Researcher: The site on this RNA-guided endonuclease, an InsQ/TnpB family protein from Desulfonatronovibrio hydrogenovorans, mixes greasy aromatic side chains with charged arginines along its strands. A minibinder must cover the former, accommodate the latter and satisfy exposed backbone groups.

The target sequence is MLIRRGYRFRLKLRDGDEQKFVQFAGCCRFVWNKALTYQDGLFKAEGEKILSKTKLLNLLPEWKNEHPFLREAHSQILQQSLIDLDRAYQNFFRRLKQGEDPGYPRYKKKFVHDSFRFPQGFKVEGRHIYLPKLGWFRFYKSQDI

The starting binder is QFNLDEIVTAEIEINGKDITFYLYIHPDDDDSEEETEEIIELAEERLFELLGVEGEDPVVVEQ

Predicted complex (target, then binder):
């Protein structure tokens, strides 16, 4: 995809709302880091075997059982985190094949560029957005606040 | 065949105390550039209808 059009807004949060957003981002970061560690272990134990996107995603049910706090986050944002890692690995091997600086995926640090993505399930009504498991929030254009 | 929920994602970005969100339009990777532009135009029109915006424009972010 060469060009992506997006529209930026600010959320108006109530006291305490931030904690859930930080929690969701933390779950996505945890899943990314766990998958990275898992794949590194496979490289050491089984050689140069990269998991497919599907196999990577199939690890989530087990990880939610091992780490119940992951169930607090909406499932699809966790899936998006793994899809992002799969893309990072694809880009790494493509650059390596082309003789470019490959850029191996790195662990994510707490509170640095935290984000998460809903691929569906959100709703917009006027100046309110519904975010799955987070609820409804009023929003503004970034310039109007 | 056109479903806004299938081609629009909501991304949340946390910057200290500020929380922003983006509504991104991402046509299918299989689409041609011409199909992509048509889908973007339709998605923008539908998004503006949902926002109920008269005279208000979101910030356009391009990659």
């Amino acid at each position: 995809m060469l060009i992506r059009r997006g529209y930026r807004f600010r959320l108006k949060l109530r006291d305490g709302d931030e904690q859930k957003f930080v929690q969701f981002a933390g779950c996505c970061r945890f899943v990314w880091n766990k998958a990275l560690t898992y794949q590194d272990g496979l490289f050491k134990a089984e050689g140069e075997k990269i998991l497919s996107k599907t196999k990577l995603l199939n690890l989530l049910p087990e990880w939610k059982n091992e780490h119940p706090f992951l169930r607090e986050a909406h499932s699809q944002i966790l899936q998006q985190s793994l899809i992002d890692l799969d893309r990072a690995y694809q880009n790494f091997f493509r650059r390596l094949k082309q003789g470019e600086d490959p850029g191996y995926p790195r662990y994510k640090k707490k509170f640095v560029h935290d984000s998460f993505r809903f691929p569906q399930g959100f709703k917009v009504e006027g100046r309110h957005i519904y975010l799955p498991k987070l609820g409804w929030f009023r929003f503004y254009k970034s310039q109007d606040i | 065949q056109f479903n806004l929920d299938e081609i629009v994602t909501a991304e949340i970005e946390i910057n200290g105390k500020d929380i922003t969100f983006y509504l991104y339009i991402h046509p299918d990777d299989d689409d041609s550039e011409e199909e992509t532009e048509e889908i973007i135009e339709l998605a923008e029109e539908r998004l503006f209808e949902l926002l109920g915006v008269e005279g208000e424009d979101p910030v356009v972010v391009e990659q």

Modeller: All structures and binding effects here are computed, not measured. The starting binder pairs its first strand with target Phe116 and Phe118 and its second with the target stretch from Arg5 to Leu11, while its helix rests on target Tyr7. Each variant is built on, and compared with, the best design so far, the incumbent.

Researcher: Would the variant with E13K and F21K be preferred over the starting design?

Modeller: No, the starting design is predicted to bind far better. Binder Glu13 only grazes the target, but binder Phe21 nestles among target Phe9, Leu11, Ile129 and Phe139. The variant has no reliable pose. Putting a charge in that greasy patch is the likelier cause, though the substitutions are not separated.

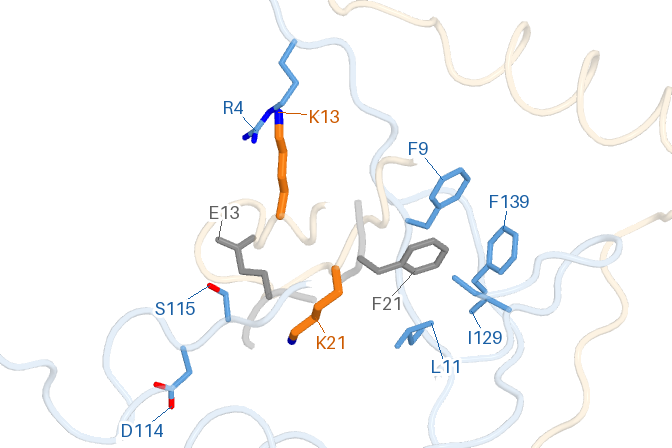
F21K and E13K with target Phe9, Leu11, Asp114, Ser115, Ile129 and Phe139; close-ups show old side chains in gray, new ones in orange and target residues in blue. Only one of the repeated predictions is pictured each time, with dashes for its possible hydrogen bonds; the text goes by what most predictions agree on, which may be fewer bonds.

Researcher: What is the expected affinity change for E37L?

Modeller: None to speak of. Neither glutamate nor leucine at this binder helix position holds a lasting contact, so the added hydrophobic surface apparently has nothing to cover. The incumbent stays.

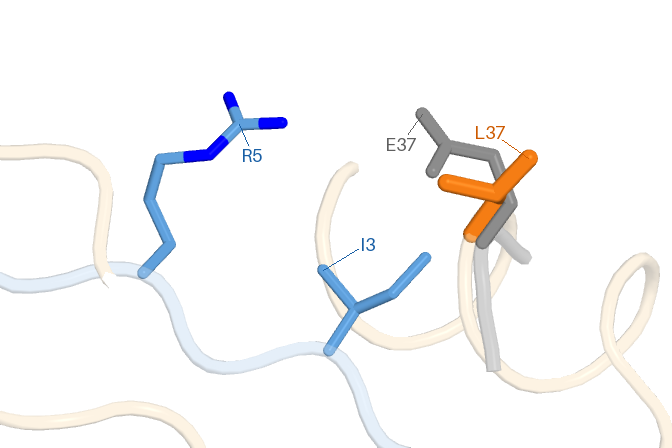
E37L with target Ile3 and Arg5.

Researcher: After I25N, does the binder hold the target more or less avidly?

Modeller: Less avidly, the prediction suggests, and its placement becomes uncertain. Binder Ile25, in the second strand, pairs its backbone with target Arg5. Asparagine could form the same bond, but it is polar and less suited to strands, which may unsettle the pairing.

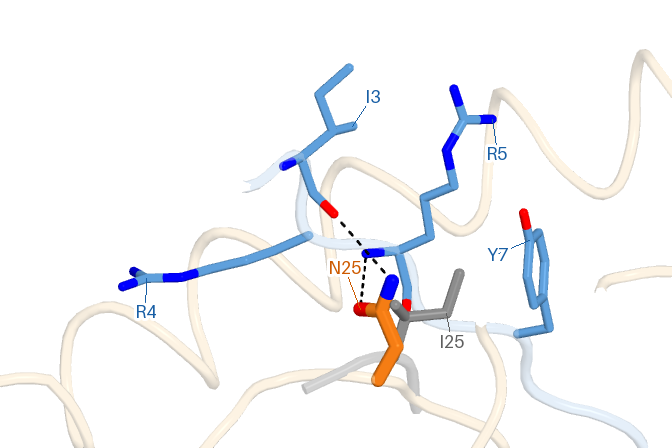
I25N with target Ile3, Arg4, Arg5 and Tyr7.

Researcher: How do I12V and L23I affect recognition of the target?

Modeller: Predicted recognition is essentially the same. In the binder's first strand, Val12 still touches target Phe21 and Phe116 but no longer reaches Phe118 or Leu131. In the second, Ile23 keeps target Phe122 and loses Phe9. Both retain their backbone hydrogen bonds, which may explain the tolerance. Neither is kept.

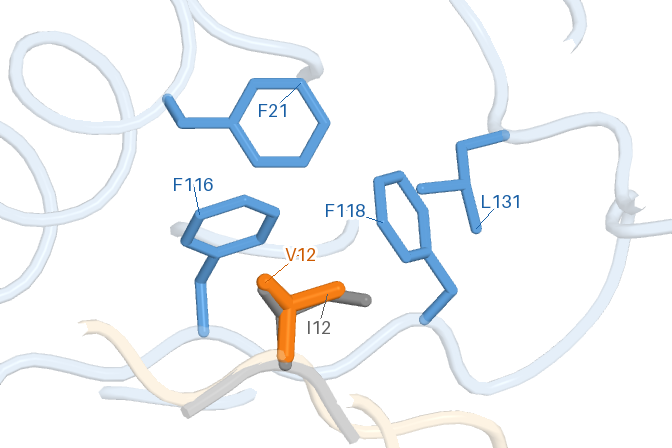
I12V with target Phe21, Phe116, Phe118 and Leu131.

Researcher: Would a variant with I14V and V59E be preferred over the incumbent?

Modeller: Yes, it is predicted to bind better, and both substitutions carry forward. Val14, in a binder loop, keeps isoleucine's contacts with target Phe21 and Val22 and its backbone bond to Asp114, though it stops packing against that aspartate. Binder Val59 leans on target Arg8, whereas Glu59 pairs backbones with it and offers a complementary charge. Either substitution could be responsible.

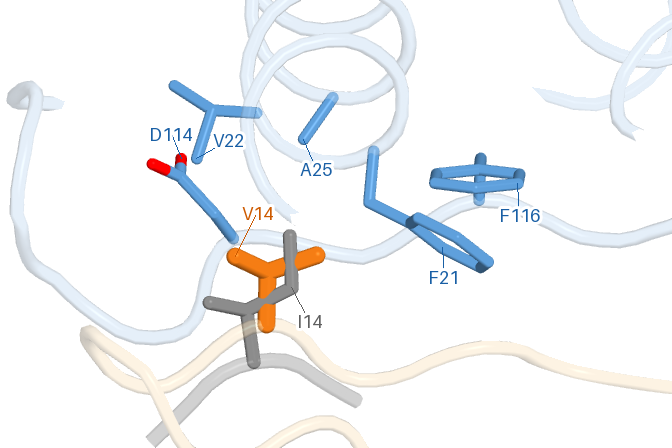
I14V with target Phe21, Val22, Ala25, Asp114 and Phe116.

Researcher: What affinity change is expected from D29S?

Modeller: No appreciable one. Asp29, in a binder loop, merely brushes target Leu2, and serine finds no stable partner. Nearby strand contacts rearrange without net benefit, so aspartate stays.

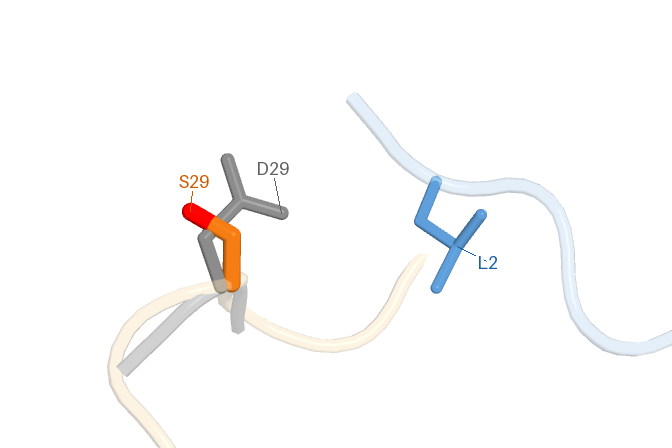
D29S with target Leu2.

Researcher: Does D18Y make binding more or less avid?

Modeller: More avid, according to the prediction, and this variant becomes the incumbent. Asp18, in the binder's second strand, forms a salt bridge with target Arg10. Tyrosine instead lies against target Arg8, Arg10 and Ser142, and a broad aromatic face suits arginine's flat, charged end.

The pose also shifts. Binder Ile19 now pairs with target Phe9 instead of Leu11, and binder Phe21 with Tyr7 instead of Phe9. The gain may owe as much to this new strand register as to the ring's own contacts.

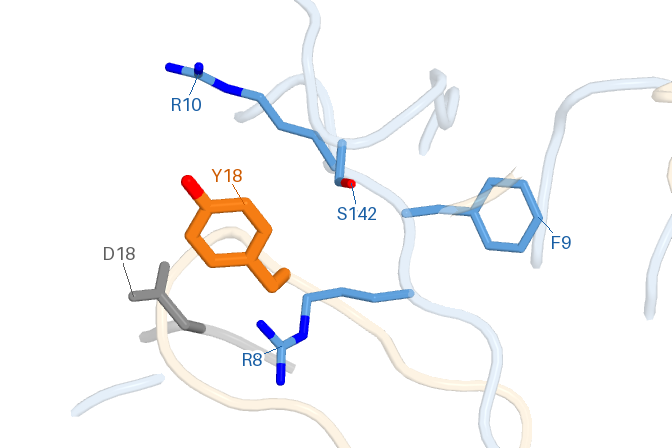
D18Y with target Arg8, Phe9, Arg10 and Ser142.

Researcher: Help me understand how Y18H affects recognition.

Modeller: Recognition suffers badly in the prediction, and no dependable pose emerges. Histidine is smaller and more polar than tyrosine and may cover target Arg8 and Arg10 poorly. Aspartate supports a pose in the earlier register, so the position does not simply demand a ring.

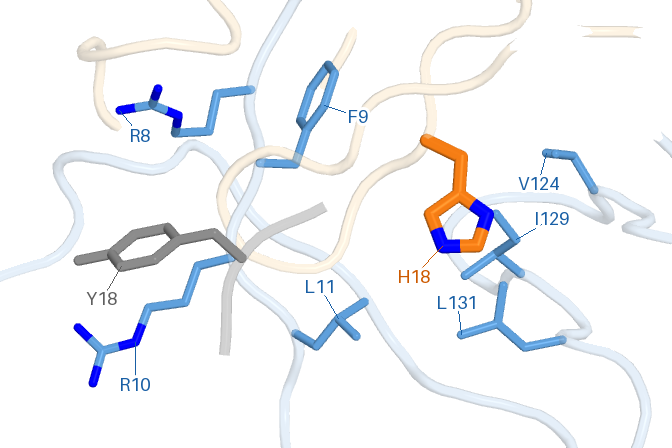
Y18H with target Arg8, Phe9, Arg10 and Leu11.

Researcher: Would I19N with F48Y be preferred over the incumbent?

Modeller: No, the incumbent is predicted to bind far better, and the variant cannot be placed reliably. Binder Ile19 now fills the patch of target Phe9, Leu11, Ile129 and Phe139, while Phe48, on the binder helix, rests on target Tyr7. Burying asparagine's amide among those greasy side chains is plausibly costly, but tyrosine's added hydroxyl may contribute too.

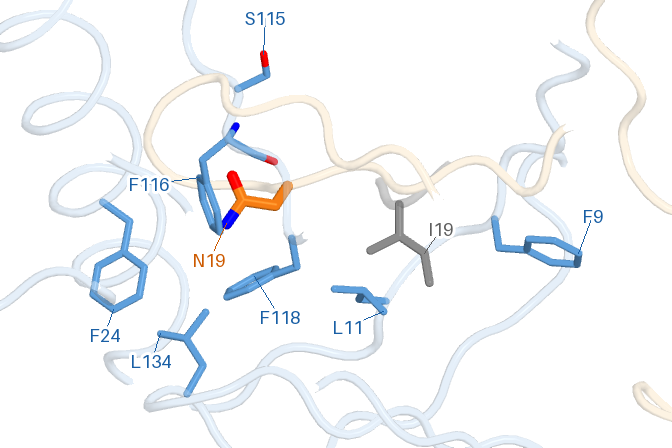
I19N with target Phe9, Leu11, Phe116 and Phe118.

Researcher: What is the expected affinity change for H26Y with F48W?

Modeller: A decrease. Binder position 26, in the second strand, still touches target Leu2, and binder position 48 still touches Tyr7. The larger rings find no new partners, and elsewhere binder Glu59 stops packing on target Arg8. These contacts do not reveal which substitution is responsible.

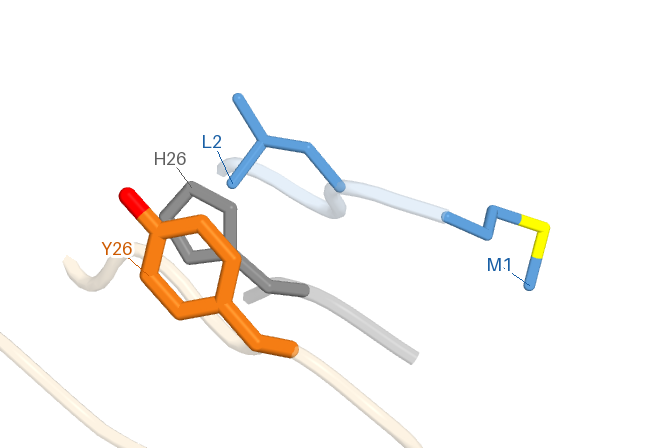
H26Y with target Met1 and Leu2.

Researcher: After F21Y, is the target bound more or less avidly?

Modeller: Much less avidly, the modelling indicates. Binder Phe21 pairs with target Tyr7 and packs against Phe9, Val124 and Ile129. With tyrosine the strand slips back to its earlier register, pairing this position with target Phe9 and setting the ring among Phe9, Leu11, Ile129 and Phe139. The hydroxyl is the only chemical difference, so I infer that it fits poorly in these nonpolar surroundings.

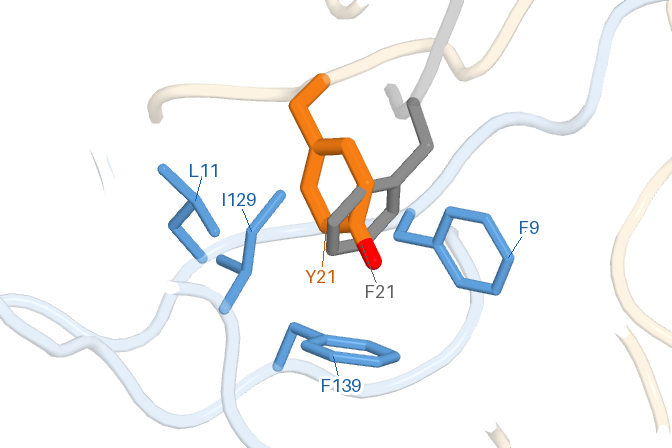
F21Y with target Phe9, Leu11, Ile129 and Phe139.

Researcher: What does E59F do to recognition?

Modeller: Recognition looks essentially the same in the prediction, so glutamate stays. In the incumbent, this binder loop residue forms a salt bridge with target Arg8 and a hydrogen bond to Ser142. Phenylalanine gives up both but preserves the packing and backbone pairing with Arg8. The charge therefore seems dispensable, or the ring compensates for it.

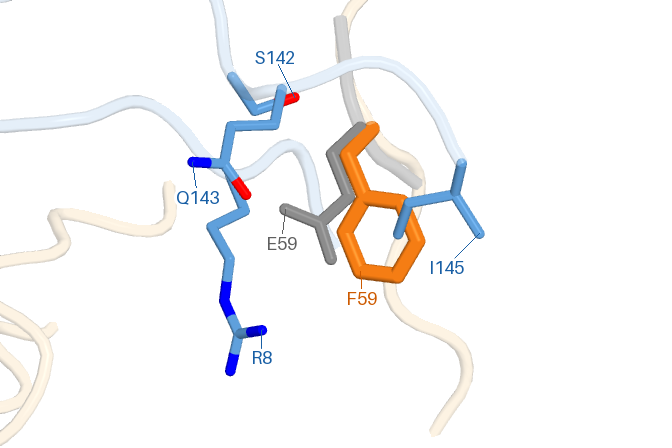
E59F with target Arg8, Ser142, Gln143 and Ile145.

Researcher: Would the P27V variant be preferred for engaging the target?

Modeller: Yes, it is predicted to bind better and becomes the incumbent. Pro27, at the end of the binder's second strand, only skims target Met1 and Ile3. Valine pairs its backbone with Met1 and packs against Ile3. Unlike proline, it has a backbone NH and favors strands, so it probably extends the shared sheet.

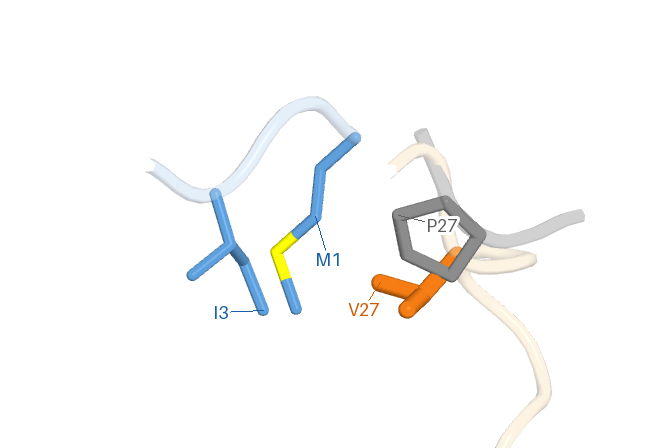
P27V with target Met1 and Ile3.

Researcher: What affinity change is expected from T9E with E11F?

Modeller: A decrease. In the binder's first strand, Thr9 lies against target Arg117 and Pro119, and Glu11 forms a salt bridge with Arg117. In the variant, Glu9 has no lasting partner, and Phe11 touches Arg117 and Pro119 but cannot pair charges. Binder Ala10 also cedes its backbone bond with target Phe118 to Ile12. The strand seems to slide, though neither substitution can be singled out.

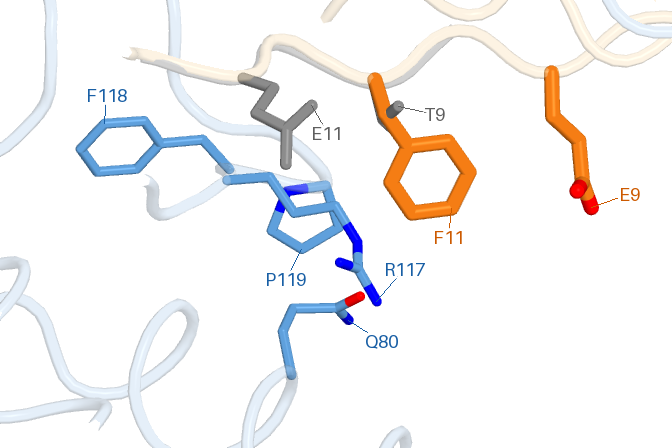
E11F and T9E with target Gln80, Arg117, Phe118 and Pro119.

Researcher: With K17L, is binding more or less avid?

Modeller: Less avid, as modelled. At the start of the binder's second strand, lysine and leucine both pair with target Leu11 and touch Leu13, so the local contacts do not explain it. Farther away, binder Val8 and Thr9 lose their packing on target Phe122, Arg117 and Pro119, which may matter.

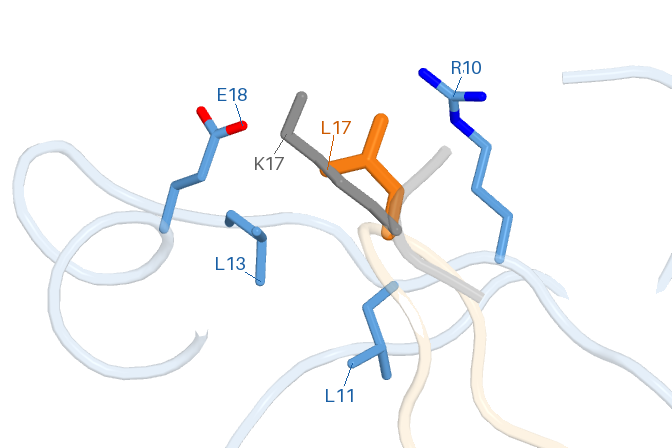
K17L with target Arg10, Leu11, Leu13 and Glu18.

Researcher: How do A10Q and H26Y together affect recognition?

Modeller: Predicted recognition suffers. Binder Ala10 pairs with target Phe118 and tucks against Phe122. Glutamine only grazes Pro119 and Phe122, and binder Ile12 takes over the pairing, so the longer side chain may not fit. Binder Tyr26 rests on target Leu2, which histidine hardly reaches. H26Y appears in both this and an earlier weakened variant, but never alone, so the cause remains open.

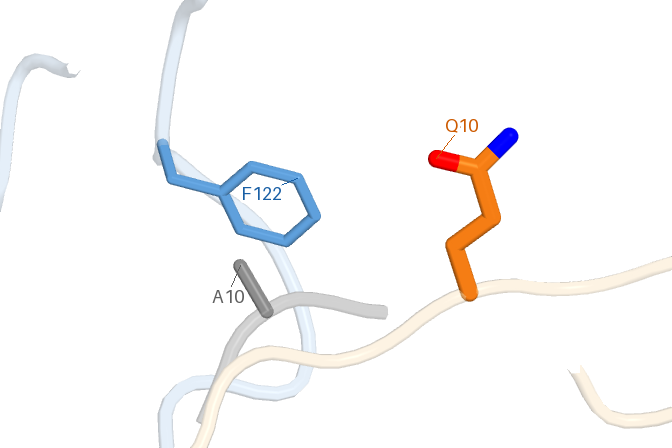
A10Q with target Phe122.

Researcher: Which design is best overall?

Modeller: The one carrying I14V, D18Y, P27V and V59E. It is predicted to bind far better than the start, with a confidently modelled interface.

Its sequence is QFNLDEIVTAEIEVNGKYITFYLYIHVDDDDSEEETEEIIELAEERLFELLGVEGEDPEVVEQ

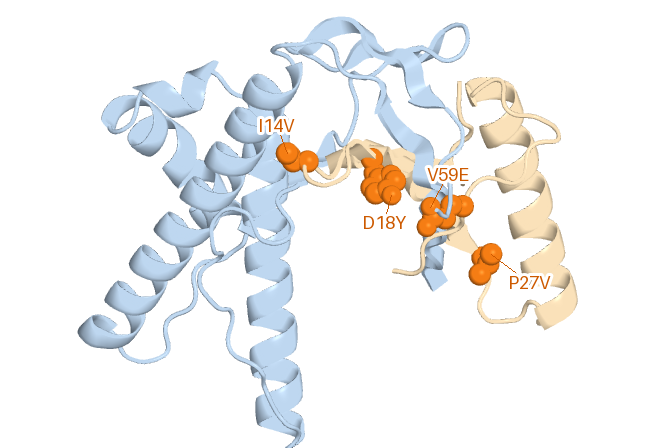
The final complex, with the target in pale blue, the binder in pale orange and side chains that differ from the start as orange spheres.

Researcher: What does this target want from a binder?

Modeller: The predictions favor extended backbone pairing, with the binder's second strand following the target from Met1 to Leu11 and its first meeting target Phe116 and Phe118. On the binder, they favor nonpolar Ile19 and Phe21 against target Phe9 and Ile129, Tyr18 across target Arg8 and Arg10, and strand-forming Ile25 and Val27 beside target Ile3. They also support keeping small Ala10, Thr9 and Glu11 near target Arg117, Lys17 by target Leu13, and Phe48 on target Tyr7, though only Lys17 among these is varied alone. Binder position 59 accepts glutamate or phenylalanine with its backbone paired to target Arg8, and positions 29 and 37 tolerate the changes tried.

The predictions argue against polar or charged groups at binder positions 19 and 21, even a single hydroxyl at 21, and against histidine at 18, asparagine at 25 and proline at 27.